Student: The target is a lipocalin family protein from Cyclobacteriaceae: MRIRIFTFFLFSFFGVYSGLQAQQLFGKWQLVYFDGIDQIRNSSQFREATAAARANMEYRIKNRLENTVYEFFAEDSLKYIDMVNQELVLRKATFEVDENNILMIKQGDLIRKAQILELSENKLIIQPITQSGMIGRLIFEPYIEPEED

The starting minibinder is: EEEELEEVLENIEDLPEEENEGALLIMRLFSPNFLWGSSSSSSSSFSFSFGPSPEGVKEALKEFMSSPEFSKEDKIQLLELLQFSFRKYREKKQ

Predicted structure:
Amino acid sequence: MRIRIFTFFLFSFFGVYSGLQAQQLFGKWQLVYFDGIDQIRNSSQFREATAAARANMEYRIKNRLENTVYEFFAEDSLKYIDMVNQELVLRKATFEVDENNILMIKQGDLIRKAQILELSENKLIIQPITQSGMIGRLIFEPYIEPEED
Amino acid sequence: EEEELEEVLENIEDLPEEENEGALLIMRLFSPNFLWGSSSSSSSSFSFSFGPSPEGVKEALKEFMSSPEFSKEDKIQLLELLQFSFRKYREKKQ
């Protein structure tokens, strides 16, 4: 009788652990940095460009940061802003986090995976997993909405 | 535009790997999916792995230029940037 009680608690602990990971992810996250920024700025194409071309590339960096907000909600849902033909579009996807802290995002046939490197109340750091391995880290902070009147 | 693309494609073969890495990063900056390194579309234009080899850079540029996801203005700006960069590289080489 006591052995059966311990087994029941063991299963409950596994369920609680999985739910806790997903709960920490819930909310809106603002992209504040990606490793590619430094690589772009250090490239010859950037450094030797005209002032106008450099300004255009800096504007694109700024747009990527400002317009990248990920909202994780409900059990498995993600909303994010995408840019299609220079227009902002709201996209919906599903997500899951596995036992190895791999974030998987599925949108139709597209599957994106990233290693979660850090997840706390004030920081989310992920490393996209790609065949090329060129993406670098994405660093998010909690999104803070402007104060309303 | 097609003549400008052909010129850029020819110049890529003469560039060192470091210059090609820069070109890939710039193309990624112009892409709506630059953070993930692949296309987000189910019709997917990202099935090709883009390394810093001349062949990889050429394929990336061809896919960029043929994609309806990018505006004509973005395509023109990218080609002008890459052609300018090639001219600057050649000036340093002399």

Where do they meet?

Tutor: The binder's second and fourth helices face a helical part of the target bearing Ile40, Met57, Arg60 and Arg64. A binder loop reaches the target's strands around Phe34, Tyr70 and Arg112. Every structure here is modelled, and every outcome is predicted from those models, not measured. The best design so far serves as the reference.

Student: What if the binder changes isoleucine 26 to tyrosine, tryptophan 36 to valine and serine 40 to tryptophan?

Tutor: Predicted affinity is far lower. Trp36 hydrogen-bonds to target Tyr70 and nestles among Ile105, Ala114, Ile126 and Pro128; valine is probably too small to replace it. Tyr26 and Trp40 gain contacts, but the binder shifts.

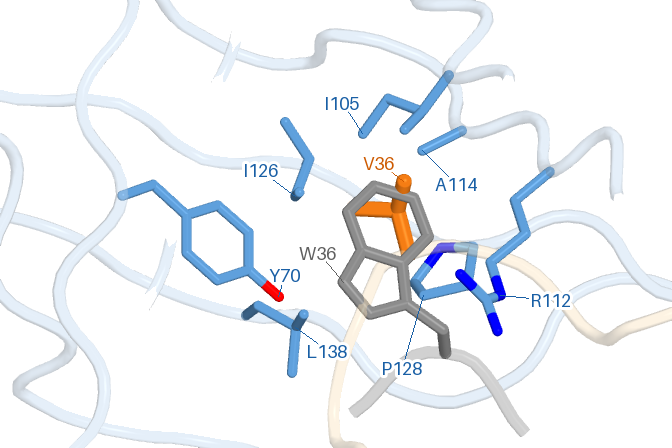
Tryptophan 36 to valine near target Tyr70, Ile105 and Pro128, with the old binder overlaid on the new pose: old side chain gray, new orange, target blue. Only one of the repeated predictions is pictured each time, with dashes for its possible hydrogen bonds; the discussion ignores those that don't recur across predictions.

Student: And alanine 23 to glutamate, isoleucine 26 to tyrosine, leucine 29 to valine and serine 39 to alanine?

Tutor: It ranks far worse, with no reliable placement. Shortening Leu29 may weaken packing against target Ile40, Met57 and Ile61, but that is a guess.

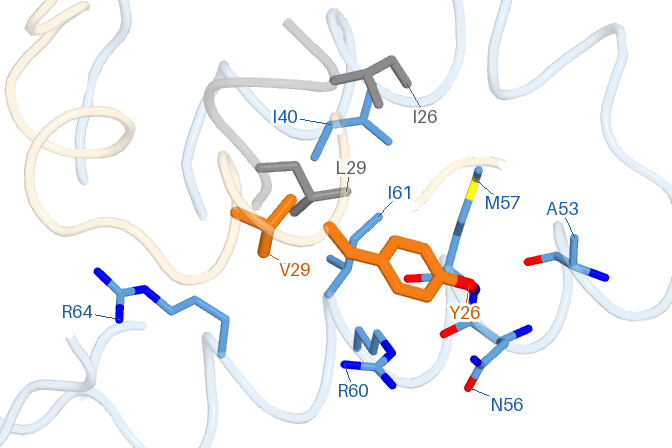
Leucine 29 to valine and isoleucine 26 to tyrosine, with target Ile40, Met57 and Ile61.

Student: Leucine 29 to phenylalanine, phenylalanine 34 to tyrosine, glutamine 77 to glutamate and phenylalanine 84 to histidine?

Tutor: This is a better predicted binder and becomes the reference. Phe29 keeps leucine's contacts and also reaches target Phe34. Glu77 turns a hydrogen bond with target Arg60 into a salt bridge, and His84 hydrogen-bonds to the target's Glu48 backbone. Tyr34 gives up packing against target Arg64. Fuller packing and charge pairing plausibly help, though no substitution is isolated.

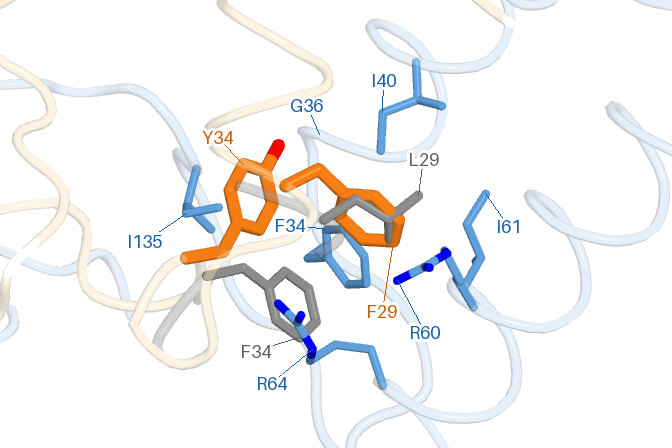
Leucine 29 to phenylalanine and phenylalanine 34 to tyrosine, with target Phe34, Ile40 and Arg64.

Student: From there, leucine 35 to isoleucine, glutamate 77 to histidine and histidine 84 to leucine?

Tutor: Predicted affinity is lower. Leu35 lies against target Leu31, Phe34, Arg64, Thr68 and Leu138; isoleucine, branching nearer the backbone, keeps only Leu138. The salt bridge at binder position 77 and hydrogen bond at 84 also go.

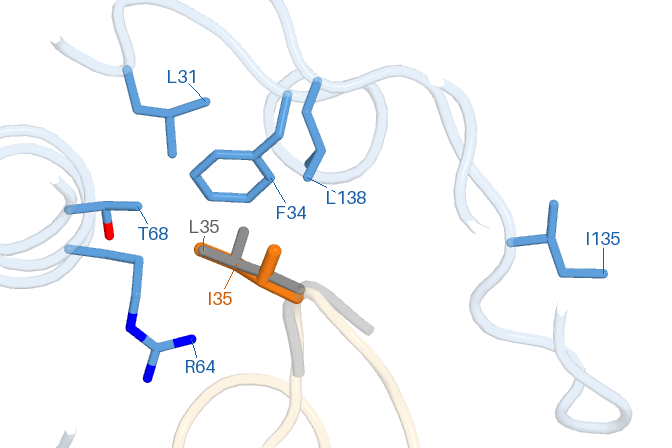
Leucine 35 to isoleucine, with target Leu31, Phe34 and Leu138.

Student: Glutamate 19 to aspartate, leucine 25 to lysine and serine 85 to valine?

Tutor: Expect a much weaker binder. The shorter Asp19 loses a hydrogen bond to target Gln45, and Lys25 loses target Ile40, a greasy neighbour likely better suited to leucine. Val85 still touches target Gln45.

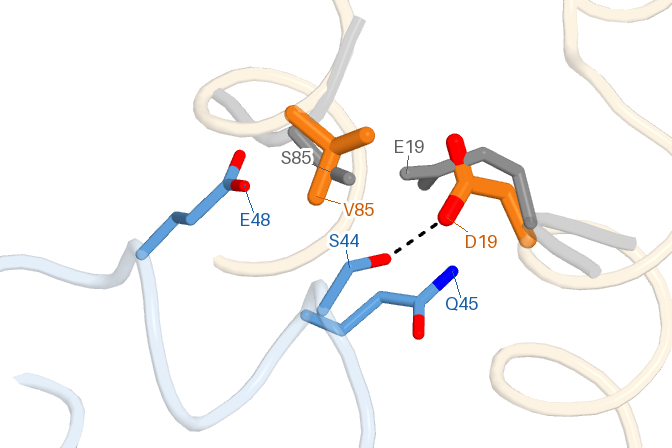
Glutamate 19 to aspartate and serine 85 to valine, with target Ser44, Gln45 and Glu48.

Student: Phenylalanine 29 to histidine, leucine 35 to serine, glutamate 77 to aspartate and leucine 82 to isoleucine?

Tutor: That ranks far worse. The binder shifts, His29 leaves target Met57, Arg60, Ile61 and Arg64, and Ser35 loses leucine's packing. Asp77 still pairs with target Arg60, so making those hydrophobic positions polar is the likelier cost.

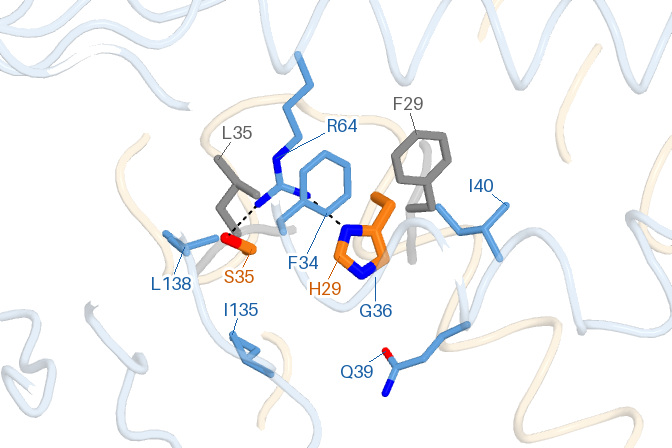
Phenylalanine 29 to histidine and leucine 35 to serine, with target Phe34, Ile40 and Leu138.

Student: Proline 32 to valine, leucine 35 to phenylalanine, serine 40 to tryptophan and serine 85 to leucine?

Tutor: It is a much poorer predicted binder, and it docks differently. Trp40 takes up target Ile105, Ala114 and Pro128, the reference's site for Trp36, while Phe35 loses target Phe34. The added bulk may favor a competing arrangement.

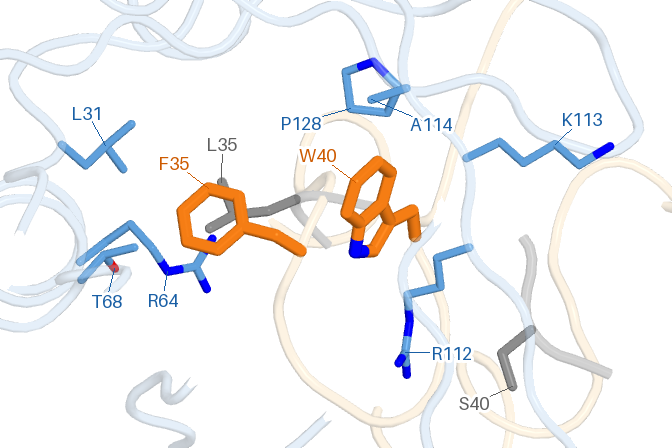
Leucine 35 to phenylalanine and serine 40 to tryptophan, with target Leu31, Ala114 and Pro128.

Student: Glutamate 19 to aspartate, leucine 25 to asparagine, glycine 37 to valine and leucine 81 to phenylalanine?

Tutor: Predicted affinity is much lower. Yet Phe81 extends beyond target Met57 to Phe46 and Ala53, and Asn25 hydrogen-bonds to target Gln39. The contacts don't explain the drop; losing glycine might strain the loop.

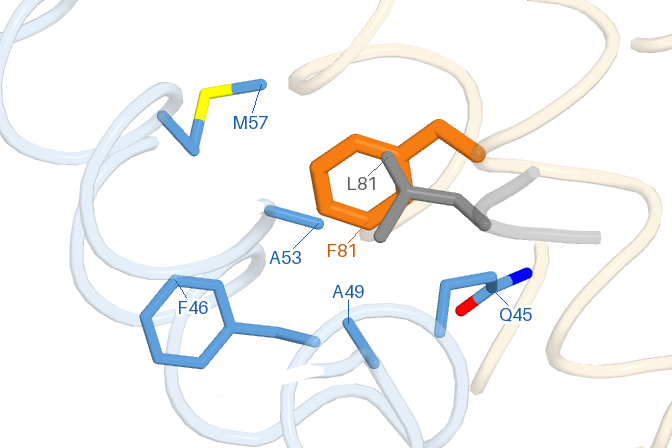
Leucine 81 to phenylalanine, with target Phe46, Ala53 and Met57.

Student: Phenylalanine 29 back to leucine, phenylalanine 48 to tyrosine and leucine 82 to aspartate?

Tutor: The design ranks far worse and has no dependable pose. Leu29 packs well in the starting design, so it is unlikely to be the whole cause. Leu82 only grazes the target; aspartate there might unsettle the binder's own helix.

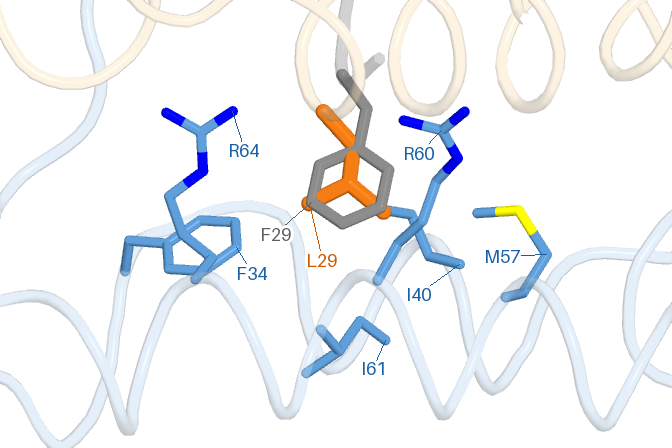
Phenylalanine 29 to leucine, with target Phe34, Ile40 and Met57.

Student: Leucine 35 to arginine, aspartate 74 to isoleucine, serine 85 to tyrosine and lysine 92 to arginine?

Tutor: This is expected to be a far weaker binder. Charged Arg35 finds no stable hold on leucine's largely hydrophobic patch, and Ile74 cannot form a salt bridge with target Arg60. The binder shifts, though Arg92 still pairs with target Glu48.

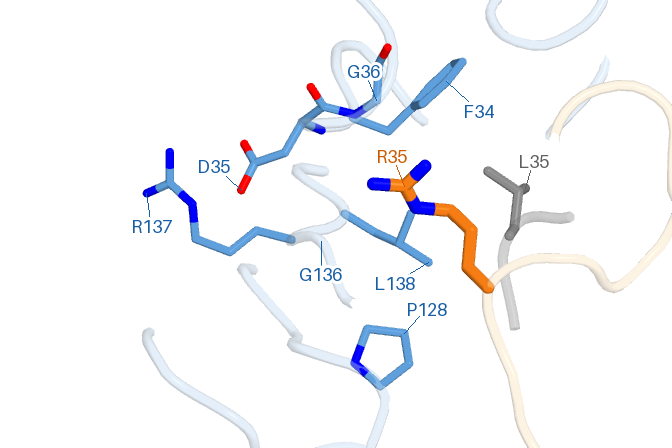
Leucine 35 to arginine, with target Phe34, Pro128 and Leu138.

Student: Glutamate 19 to methionine, histidine 84 to arginine and serine 85 to alanine?

Tutor: Predicted affinity is about unchanged, so the reference stays. Met19 gives up side-chain hydrogen bonds but removes a negative charge near target Glu48, perhaps an even trade. Arg84 preserves the bond to that residue's backbone, and Ala85 still meets target Gln45.

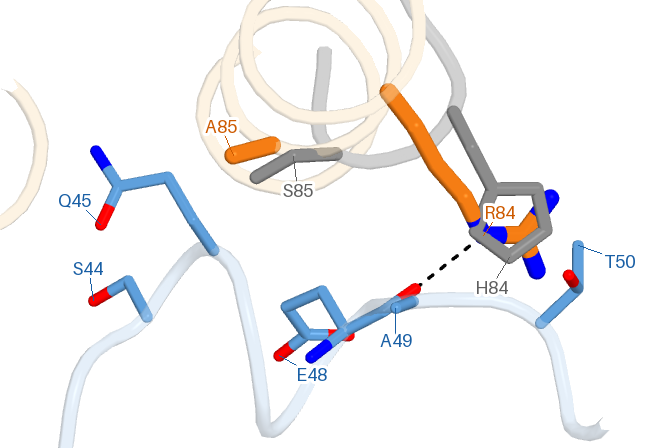
Histidine 84 to arginine and serine 85 to alanine, with target Gln45, Glu48 and Ala49.

Student: Serine 39 to tyrosine, serine 40 to histidine, phenylalanine 70 to glutamine and aspartate 74 to glutamate?

Tutor: It is a poorer predicted binder. Tyr39 and His40 find no lasting partner, and Glu74 keeps the salt bridge to target Arg60. Binder Leu35 loses some packing, but the cause is unclear.

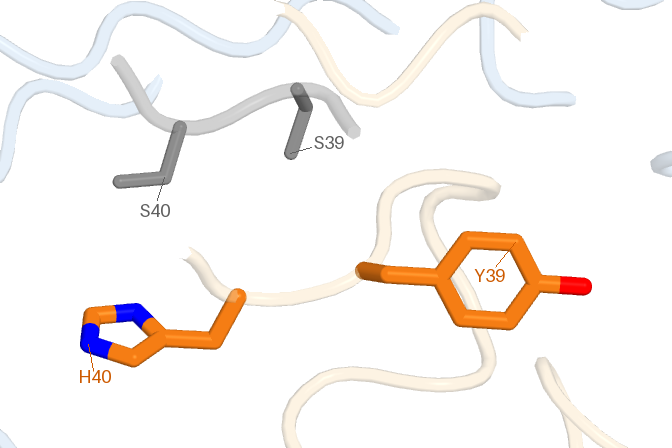
Serine 39 to tyrosine and serine 40 to histidine, old binder overlaid on the new pose, with no target residue near enough to draw.

Student: Alanine 23 to glutamine, phenylalanine 30 to leucine, phenylalanine 48 to valine and histidine 84 to tyrosine?

Tutor: This ranks far worse. The smaller Leu30 loses target Met57, and Tyr84 rests on target Glu48, Ala49 and Thr50 without histidine's hydrogen bond. Either loss could contribute.

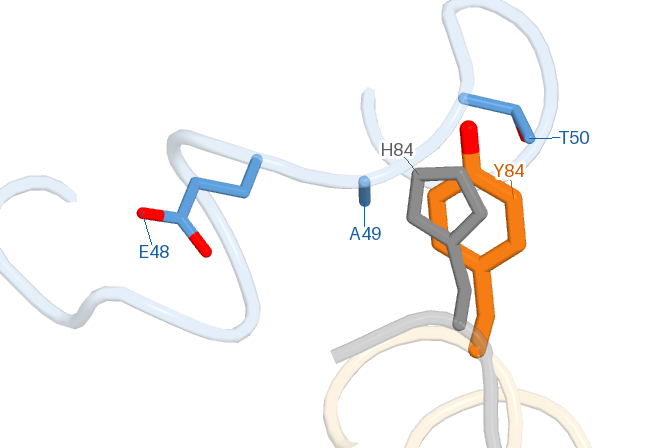
Histidine 84 to tyrosine, with target Glu48, Ala49 and Thr50.

Student: Leucine 25 to methionine, phenylalanine 29 to isoleucine and glutamate 77 to aspartate?

Tutor: A weaker binder is expected. Met25 and Asp77 keep their partners, but Ile29 and neighbouring Phe30 both lose target Met57, suggesting that shape matters alongside hydrophobicity.

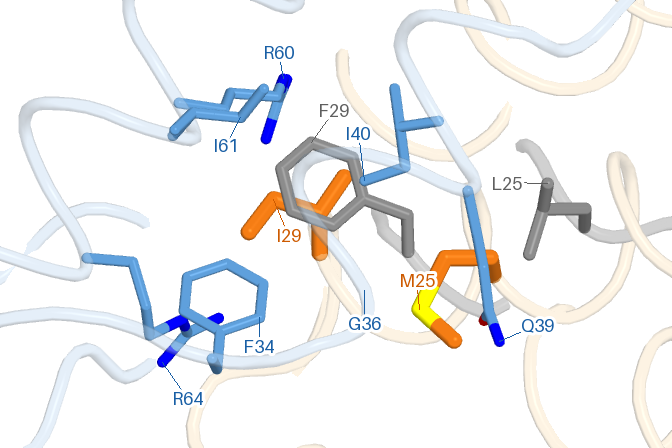
Phenylalanine 29 to isoleucine and leucine 25 to methionine, with target Phe34, Gln39 and Ile40.

Student: Tyrosine 34 to leucine, serine 40 to asparagine, phenylalanine 48 to leucine and phenylalanine 70 to histidine?

Tutor: Predicted affinity is lower. Leu34 gains target Arg64, Ile135 and Leu138, and Asn40 bonds backbone to backbone with target Ile111. However, binder Leu35 and Trp36 both lose packing, which may outweigh those gains.

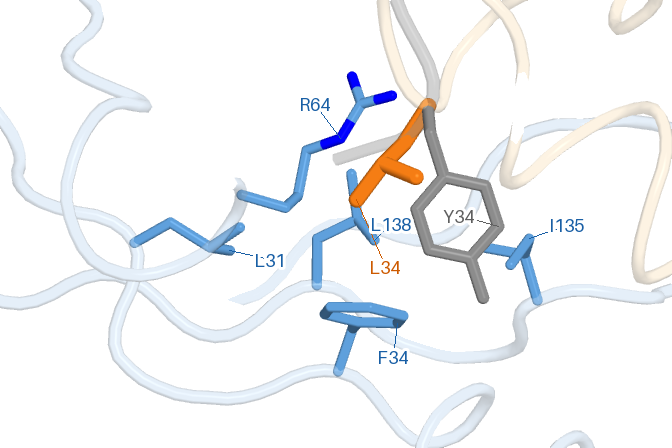
Tyrosine 34 to leucine, old binder overlaid on the new pose, with target Phe34, Ile135 and Leu138.

Student: Asparagine 33 to glycine, serine 38 to glutamate and glutamate 69 to isoleucine?

Tutor: It ranks better and becomes the reference. Ser38 has no regular partner, whereas the longer, negative Glu38 forms a salt bridge with target Arg112. That is a plausible reason, though Gly33 and Ile69, neither holding the target, could help indirectly.

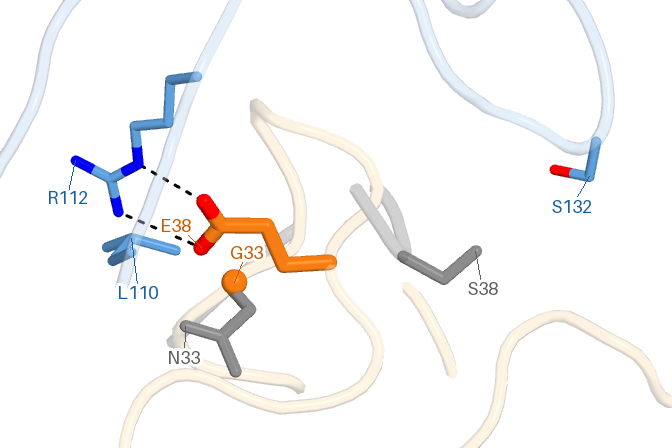
Serine 38 to glutamate and asparagine 33 to glycine, with target Leu110, Arg112 and Ser132.

Student: On that reference, alanine 23 to proline, serine 41 to asparagine, aspartate 74 to asparagine and lysine 92 to arginine?

Tutor: It is a far poorer predicted binder. Neutral Asn74 reduces the salt bridge with target Arg60 to a hydrogen bond. Proline may also distort the second helix, where Ile26 loses target Met57.

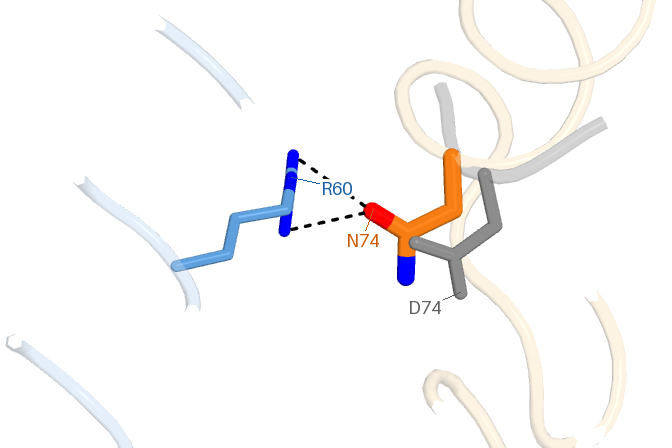
Aspartate 74 to asparagine, with target Arg60.

Student: Which design is best overall?

Tutor: The one carrying Phe29, Gly33, Tyr34, Glu38, Ile69, Glu77 and His84. It ranks far better than the start, with a confidently modelled interface: EEEELEEVLENIEDLPEEENEGALLIMRFFSPGYLWGESSSSSSSFSFSFGPSPEGVKEALKEFMSSPIFSKEDKIELLELLQHSFRKYREKKQ

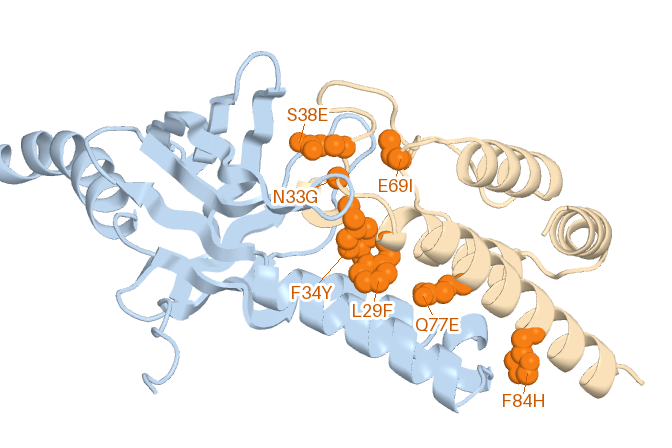
The final complex, target pale blue and binder pale orange, with side chains that differ from the start as orange spheres.

Student: What does this target want from a binder?

Tutor: Substitutions come in groups, so individual roles are inferred. The predictions favor a hydrophobic helix face, with Leu25, Ile26, Phe29 and Phe30 covering the target around Ile40 and Met57. In the loop, they favor Leu35 against target Leu31, Phe34 and Leu138, and the large Trp36 beside target Tyr70.

Around that core, they favor complementary charges: Asp74 and Glu77 for target Arg60, Glu38 for target Arg112, and Lys92 for target Glu48, whose backbone also accepts a hydrogen bond from histidine or arginine at binder position 84.

They disfavor polar residues at binder positions 25, 29 and 35, shrinking Trp36, bulk at 40, proline within the second helix and removing the acids facing target Arg60.